A phenylalanine on a helix of the target, the transcriptional regulator MraZ from Neoehrlichia, lies at the heart of a nonpolar patch bordered by loops and charged side chains. A helical minibinder of 91 residues is modelled against this site. Every structure and outcome here is a prediction, and none draws on measured binding.

Target sequence, possibly a single domain: MKLFLSTYYNKVDVKGRVSIPASFRLVLENENSILSGLIINKSYLNDCLEGSSIKRMEMLNINIEQMQVLPEIKDAFFTFLLGNSINVSFDQDGRVVIPKKLLSEVGIKDQAIFVGKGRIFEIWNPDKFEKYKEKMTQIVESEKDKIFFNK

Starting binder: MKFNLADLFNNPELREPFDELFKLAIKYEKKSKNGNEKIEKKLAKLYKKIIKIFAKMIYIYDFGDEEEAEKAIEELVKEMKEIIKEFKKEE

Computed backbone of the complex, before any changes:
Amino acid sequence: MKLFLSTYYNKVDVKGRVSIPASFRLVLENENSILSGLIINKSYLNDCLEGSSIKRMEMLNINIEQMQVLPEIKDAFFTFLLGNSINVSFDQDGRVVIPKKLLSEVGIKDQAIFVGKGRIFEIWNPDKFEKYKEKMTQIVESEKDKIFFNK
Amino acid sequence: MKFNLADLFNNPELREPFDELFKLAIKYEKKSKNGNEKIEKKLAKLYKKIIKIFAKMIYIYDFGDEEEAEKAIEELVKEMKEIIKEFKKEE
């Protein structure tokens, strides 16, 4: 399986250690053949963290190298992508330590929600995710006929 | 077949407004070195918008169904043109 699916709740300890959902670890293992770690970065679209495989980051790096754009733009993409990402390793129990600075930037304290979004997953403060869901529900209902028609 | 990020930038309709956004940011950056608080605030706002454009491009790459990607690219180009228009009014 190549997709992160479903929503999970896990506790975050005082050092920033959190369990990655078992199904998400299976997706990561399937991509890399062995389970060693994952990439975490702050989302620029939502008030949350993103998690993804090391292979995804490698593919993004290759794609940016192949872009035929001004050197300044390519440098900005590398800085944006690579400079704002960290590689975190799994412990023997399938947990990772997320730096407290990253957790605080998105308001994660002692609980986190893990949300699968296909090729990435997100890590949220529970209250912020609930507000995000309410906002998304309103958008879907306002576009209801348009969505069904486009199917 | 998934498109890659390099193919996205080979589309001149997308590349041109993105290049223009970066040139605007460089222009604001040069002006901000004079210590103008309004210019510095506008530069920060412009950078935030450019970063979101880049994040949306990665999002399209991550979920790229070819037809879905084309529609998302059209919306992204519109968004970039609106940003360009907004920040050029302040010249």
């Amino acid at each position: 399986m190549k997709l992160f699916l479903s929503t999970y709740y896990n506790k975050v300890d005082v050092k920033g250690r959190v369990s990655i959902p078992a199904s998400f670890r299976l997706v990561l293992e399937n991509e890399n053949s062995i389970l060693s770690g994952l990439i975490i970065n702050k989302s620029y679209l939502n008030d949350c963290l993103e998690g993804s495989s090391i292979k995804r980051m490698e593919m993004l790096n290759i794609n940016i190298e192949q872009m035929q754009v001004l050197p300044e733009i390519k440098d900005a993409f590398f800085t944006f992508l690579l400079g704002n990402s960290i590689n975190v390793s799994f412990d023997q129990d399938g947990r990772v330590v997320i730096p407290k600075k990253l957790l605080s930037e998105v308001g994660i304290k002692d609980q986190a929600i893990f949300v699968g979004k296909g090729r990435i997953f997100e890590i949220w403060n529970p209250d912020k995710f609930e507000k995000y869901k309410e906002k998304m529900t309103q958008i879907v209902e306002s576009e209801k006929d348009k969505i069904f028609f486009n199917k | 077949m998934k498109f890659n990020l390099a193919d996205l930038f080979n589309n001149p309709e997308l590349r041109e407004p993105f290049d223009e956004l970066f040139k605007l940011a460089i222009k604001y950056e040069k002006k901000s070195k004079n210590g103008n608080e309004k210019i510095e605030k506008k530069l920060a706002k412009l950078y935030k918008k450019i970063i979101k454009i880049f994040a949306k491009m990665i999002y399209i790459y991550d979920f790229g169904d070819e037809e879905e990607a084309e529609k998302a690219i059209e919306e992204l180009v519109k968004e970039m043109k609106e940003i360009i228009k907004e920040f050029k009014k302040e010249e």

Each round changes the reference, the best design so far, and is compared with it. All changes are in the binder, and target residues are marked as such.

Problem: With the starting binder as reference, what does F9Y + F18L + D62E do?

Solution: Predicted affinity is about the same, so the reference stays. Tyr9, in helix 1, keeps target Met67 and Val69 but loses target Phe77. The smaller Leu18, in helix 2, lets go of target Ile73 and Phe77. Glu62, in helix 3, preserves the salt bridge to target Arg56.

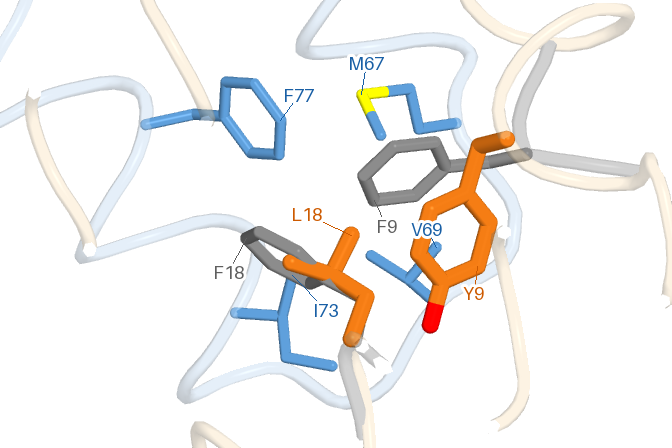
F9Y + F18L near target Met67, Val69, Ile73 and Phe77, with old side chains gray, new ones orange and target residues blue. Only one of the repeated predictions is pictured each time, with dashes for its possible hydrogen bonds; only those that persist from model to model count as bonds in the text.

Problem: How does F18M + Y61S compare?

Solution: Predicted affinity holds roughly level, and neither change is kept. The pose shifts, and Met18 lacks the old contacts with target Ile73 and Phe77. Ser61, in helix 3, gives up tyrosine's packing against target Leu60 and hydrogen bond to target Asn63, which suggests these are dispensable.

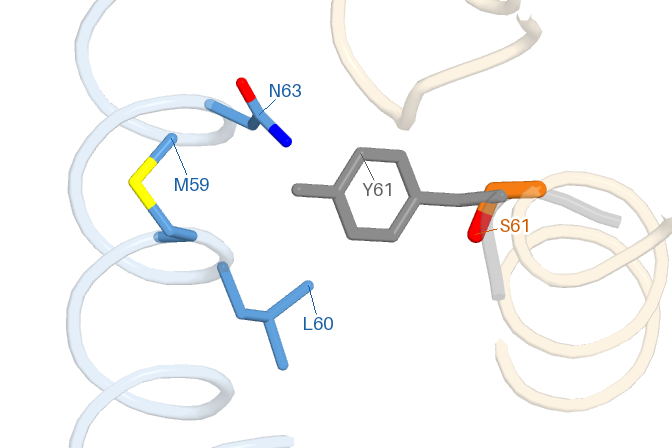
Y61S with target Met59, Leu60 and Asn63.

Problem: What follows from A6P + I51W + Y61S?

Solution: Predicted affinity is higher, making this the reference. Pro6, in helix 1, adds target Asn63 to alanine's contact with target Gln66. Trp51, in helix 3, keeps target Tyr44 and Phe80 and also reaches target Ala76. Ser61 again makes no lasting contact. The broad tryptophan ring plausibly covers more nonpolar surface, though its share is not isolated.

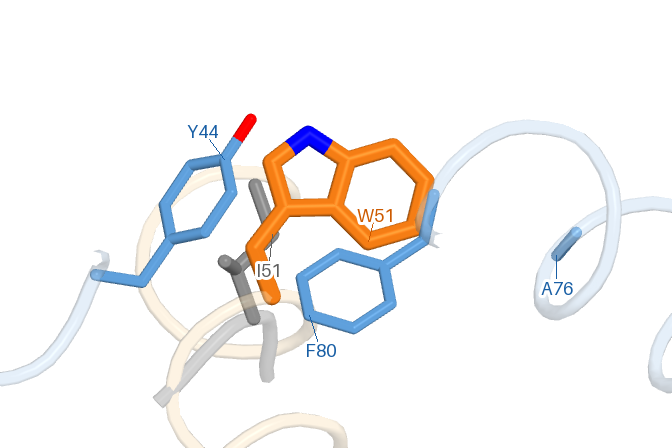
I51W with target Tyr44, Ala76 and Phe80.

Problem: What happens with R15K + I58A + F63L?

Solution: Predicted affinity is far lower, and the changes are dropped. The binder cannot be placed reliably. In the reference, Arg15 in helix 2 hydrogen-bonds to the backbone of target Gln68, Ile58 in helix 3 touches target Leu60, and the loop residue Phe63 is off the interface. Alanine may leave a cavity, and lysine may miss the hydrogen bond.

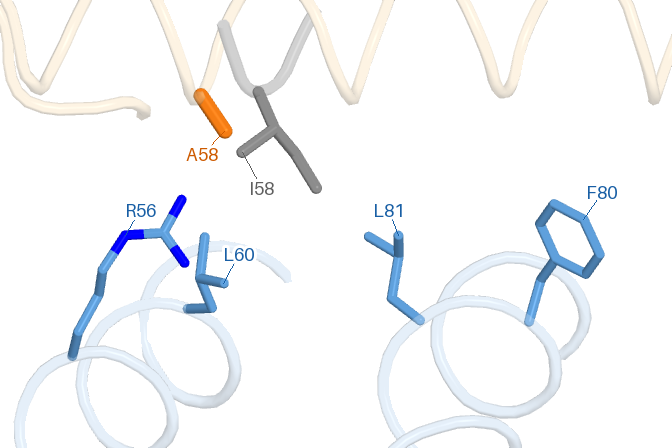
I58A with target Arg56, Leu60, Phe80 and Leu81.

Problem: How does K2Y + F9M + F54Y fare?

Solution: It has lower predicted affinity and is set aside. Tyr2, in the opening loop, removes a positive charge near target Arg119 but makes no contact itself. Met9 loses target Phe77, and Tyr54, in helix 3, loses target Ala76. Thinner packing on the nonpolar patch may outweigh any relief from repulsion.

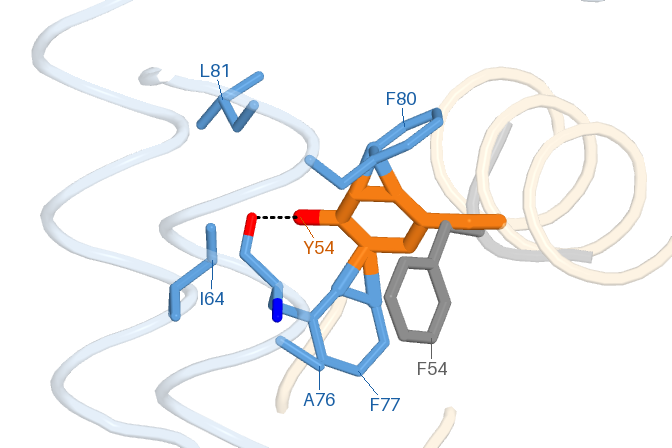
F54Y with target Ala76, Phe77 and Phe80.

Problem: What is the effect of P6Y + A55W?

Solution: Predicted affinity is much lower, so the reference stands. No dependable pose emerges. Pro6 had rested against target Asn63 and Gln66, and Ala55, in helix 3, against target Leu45. Large rings may not fit where small side chains sit so close to the target.

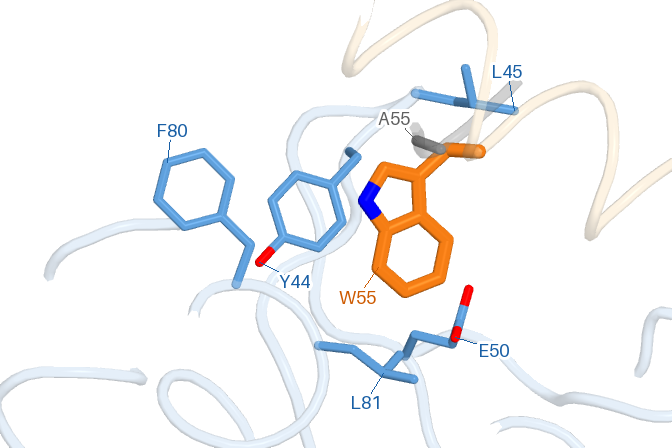
A55W with target Tyr44, Leu45 and Phe80.

Problem: Where does F9L + F18D leave the design?

Solution: Predicted affinity is lower, and the pair is discarded. The binder's placement becomes uncertain. Both phenylalanines had met target Phe77, with Phe9 also touching target Met67 and Val69, and Phe18 target Ile73. Aspartate's charge is likely a poor match for this oily surface.

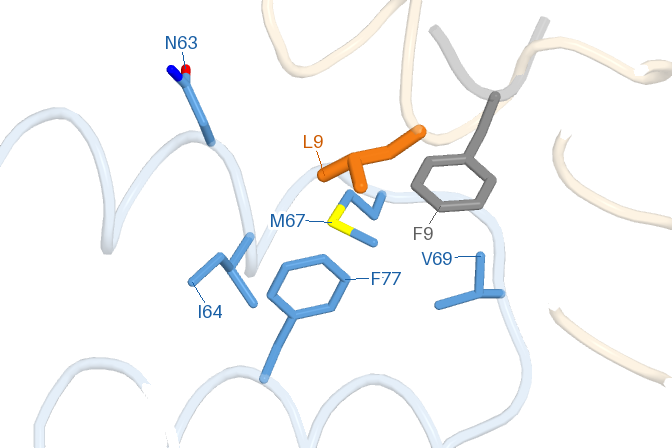
F9L, laid onto the earlier design's pose, with target Met67, Val69 and Phe77.

Problem: What comes of P6E + F22V + K52L?

Solution: Far lower predicted affinity rules out this set. With no trustworthy pose, only the old contacts offer clues: Pro6 with target Asn63 and Gln66, Phe22 in helix 2 with target Ile73 and Ala76, and Lys52 in helix 3 grazing target Tyr44 and Leu45. Valine may be too short to replace the ring.

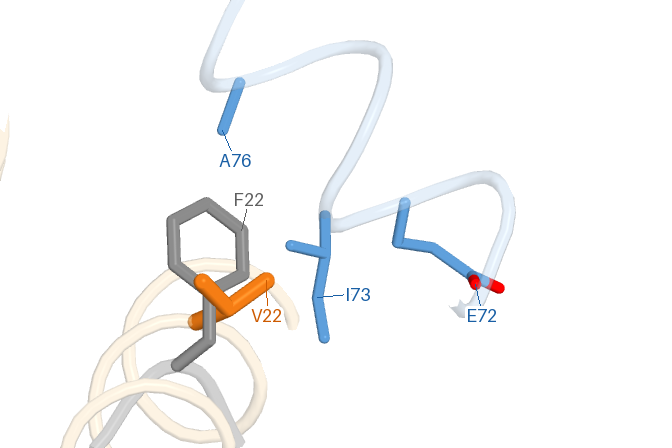
F22V with target Glu72, Ile73 and Ala76.

Problem: How does the design respond to K2D + F54D?

Solution: Predicted affinity is much lower, and neither change survives. The complex is not modelled with confidence. Asp2 could in principle attract target Arg119, but Asp54 puts a charge where phenylalanine met target Ala76, Phe77 and Phe80. Burying a carboxylate there is the likelier problem.

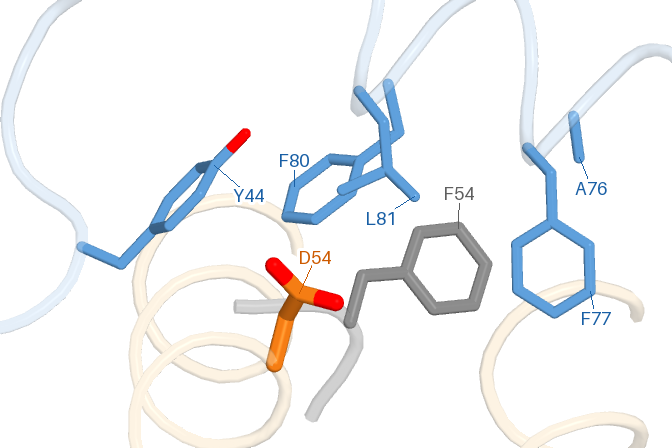
F54D with target Ala76, Phe77 and Phe80.

Problem: What does F54L + D62Y do?

Solution: The reference stays, since predicted affinity is far lower. Again the pose is unresolved. Leucine keeps position 54 nonpolar, whereas tyrosine cannot reproduce the salt bridge from Asp62 to target Arg56. That loss is a plausible cause, although leucine's shape could also matter.

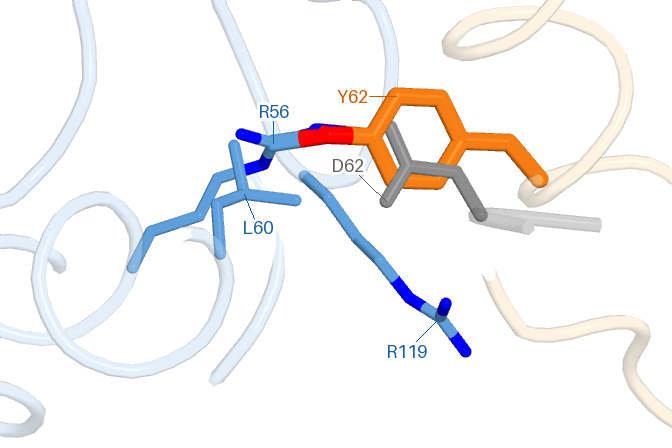
D62Y with target Arg56, Leu60 and Arg119.

Problem: What results from E29K + Y59R?

Solution: Predicted affinity is higher, and both changes enter the reference. Position 29, in helix 2, stays off the interface. Arg59, in helix 3, lies against target Ile120, where tyrosine had no regular partner, though Trp51 loses target Ala76. Arginine's reach may help, as may the added positive charge.

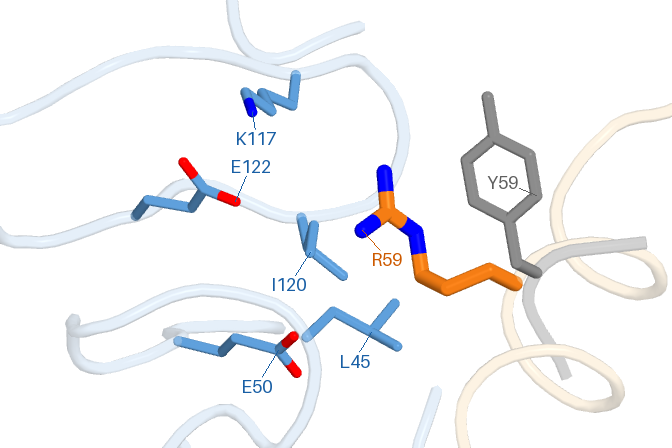
Y59R with target Leu45, Glu50, Lys117, Ile120 and Glu122.

Problem: How does R15T + F22L + F54T compare?

Solution: This variant has lower predicted affinity and is not kept. Thr15 only brushes target Val69 and Ile73, losing the hydrogen bond to target Gln68. Leu22 retains target Ile73 and adds target Ala76, which Thr54 gives up. Threonine is probably too small and polar beside target Phe77 and Phe80.

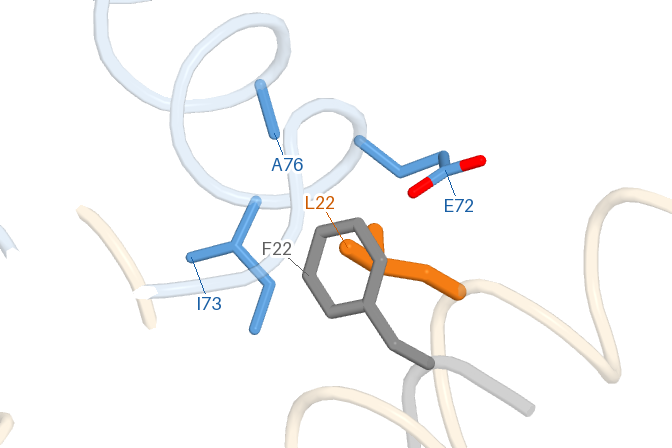
F22L with target Glu72, Ile73 and Ala76.

Problem: What happens with L5W + R59Q?

Solution: Predicted affinity is lower, leaving the reference in place. Leu5, in helix 1, had nestled against target Met67 and Phe77, but tryptophan, perhaps too bulky, finds no stable contact. Gln59 loses target Ile120 and merely skims target Leu45. Either loss could be responsible.

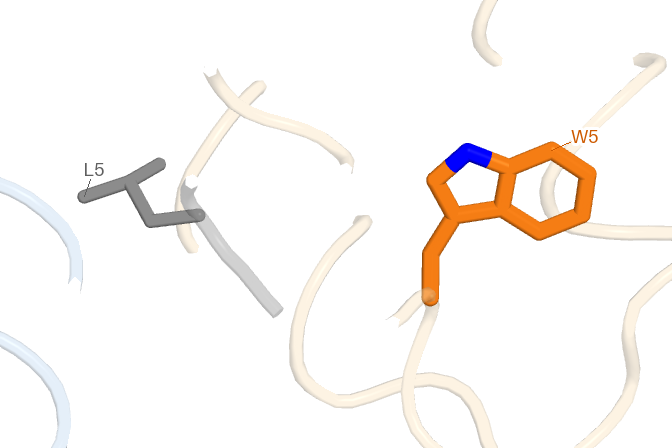
L5W, with the old binder laid onto the new pose and no target residue close enough to draw.

Problem: What is the effect of L5D + F18Y?

Solution: The pair gives lower predicted affinity and is dropped. Tyr18 preserves the contacts with target Ile73 and Phe77. Asp5 abandons target Met67 and Phe77 and scarcely reaches target Asn63, while neighbouring contacts rearrange. Losing the nonpolar leucine seems the more likely cause.

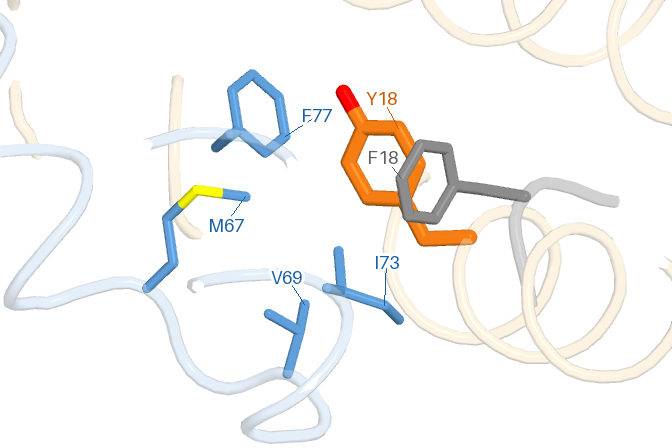
F18Y with target Met67, Val69, Ile73 and Phe77.

Problem: How does K52R + F54I fare?

Solution: Predicted affinity is higher, so this becomes the reference. Where lysine made only glancing contact, Arg52 hydrogen-bonds to the backbone of target Tyr44 and Leu45. Ile54 keeps target Ala76, Phe77 and Phe80, and Trp51 regains target Ala76. An aromatic ring appears unnecessary at position 54.

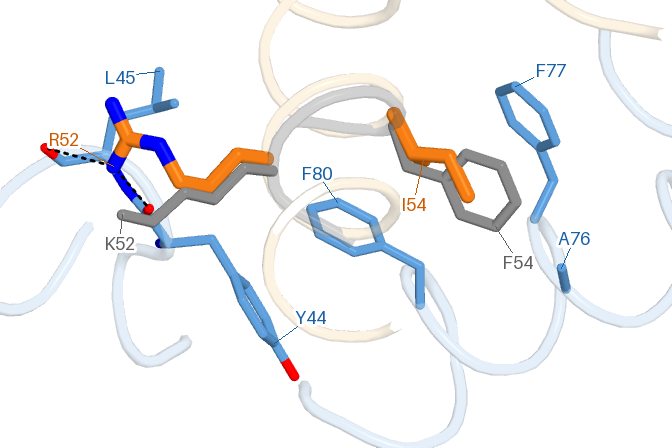
K52R + F54I with target Tyr44, Leu45, Ala76, Phe77 and Phe80.

Problem: What follows from I26R + M57I + E91L?

Solution: All three are carried forward, with higher predicted affinity. Arg26, in helix 2, forms a salt bridge with target Glu72, where isoleucine had no partner. Ile57, in helix 3, touches target Phe77 as methionine did, and the terminal Leu91 stays clear of the target. The new charge pair is the most evident explanation, though it is not tested alone.

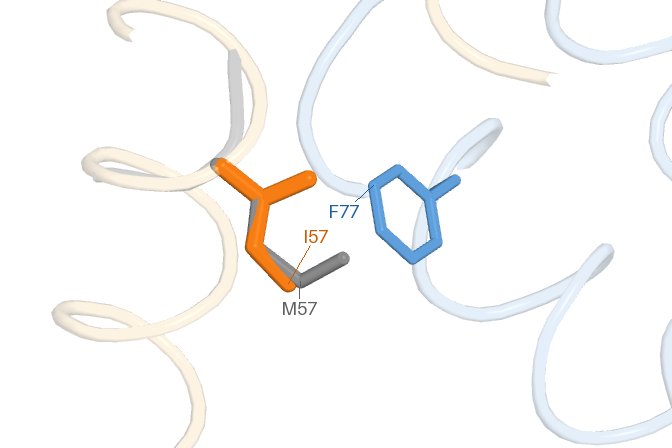
M57I with target Phe77.

Problem: What does F18M + R52K do?

Solution: Predicted affinity is higher, and the reference takes both changes. This time Met18 holds target Ile73 and Phe77. Lys52 gives up the hydrogen bond to target Tyr44, and Arg15 loses its own to target Gln68. The contacts do not explain the gain.

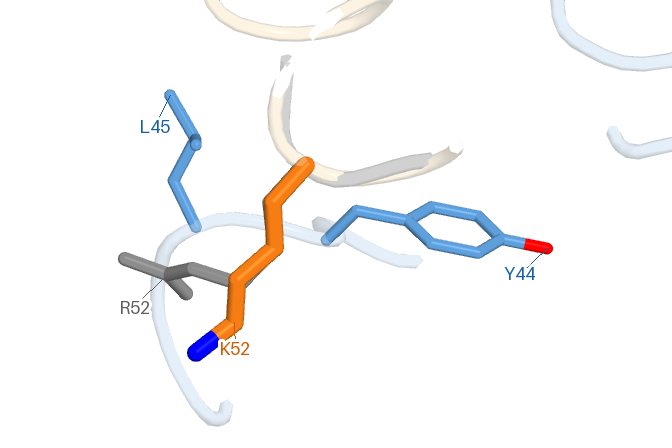
R52K with target Tyr44 and Leu45.

Problem: How does K52R + E90F compare?

Solution: Predicted affinity is essentially unchanged, so the reference remains. Arg52 restores the hydrogen bond to target Tyr44 and contact with target Leu45, while position 90, in helix 4, stays off the interface. That bond seems to add little, hinting that Ile54 drove the earlier gain from K52R + F54I.

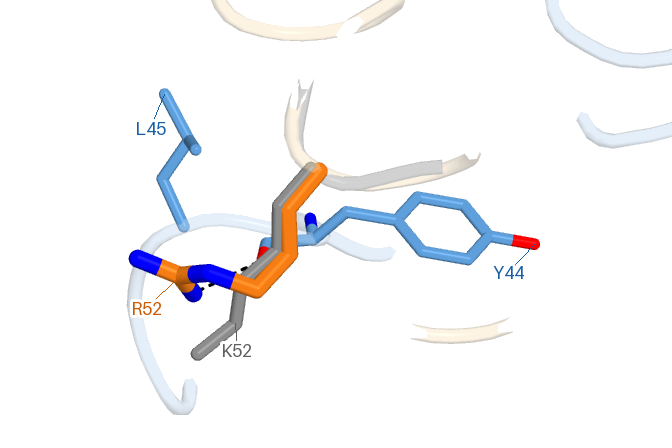
K52R with target Tyr44 and Leu45.

The best design is the reference set by F18M + R52K, with a confidently modelled interface and far higher predicted affinity than the start. It carries A6P + F18M + I26R + E29K + I51W + F54I + M57I + Y59R + Y61S + E91L.

Final binder: MKFNLPDLFNNPELREPMDELFKLARKYKKKSKNGNEKIEKKLAKLYKKIWKIIAKIIRISDFGDEEEAEKAIEELVKEMKEIIKEFKKEL

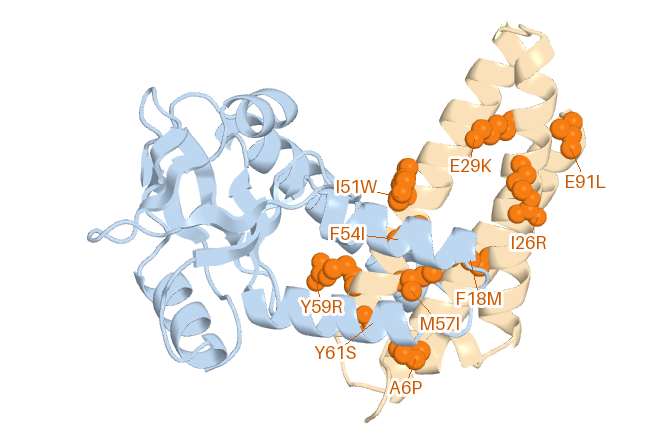
The whole final complex, with the target pale blue, the binder pale orange and side chains that differ from the start as orange spheres.

The predictions favor a binder that surrounds target Phe77 and Phe80 with nonpolar side chains. Ile54 and Ile58 meet both rings, Phe9, Met18 and Ile57 close in on target Phe77, and Trp51 spans target Tyr44 to Phe80. Leu5 covers target Met67, and Phe22 covers target Ile73 and Ala76. Compact residues suit binder positions 6 and 55. At the rim, the predictions favor an acid at 62 for target Arg56, Arg26 for target Glu72, and Arg59 against target Ile120. Binder position 52 accepts lysine or arginine, and position 61 tolerates serine.

Because changes always come in groups, the warnings are inferences. The predictions argue against aspartate at binder positions 5, 18 or 54, polar groups at 54, large rings at 5, 6 or 55, shrinking 22 or 58 sharply, and removing the acid at 62.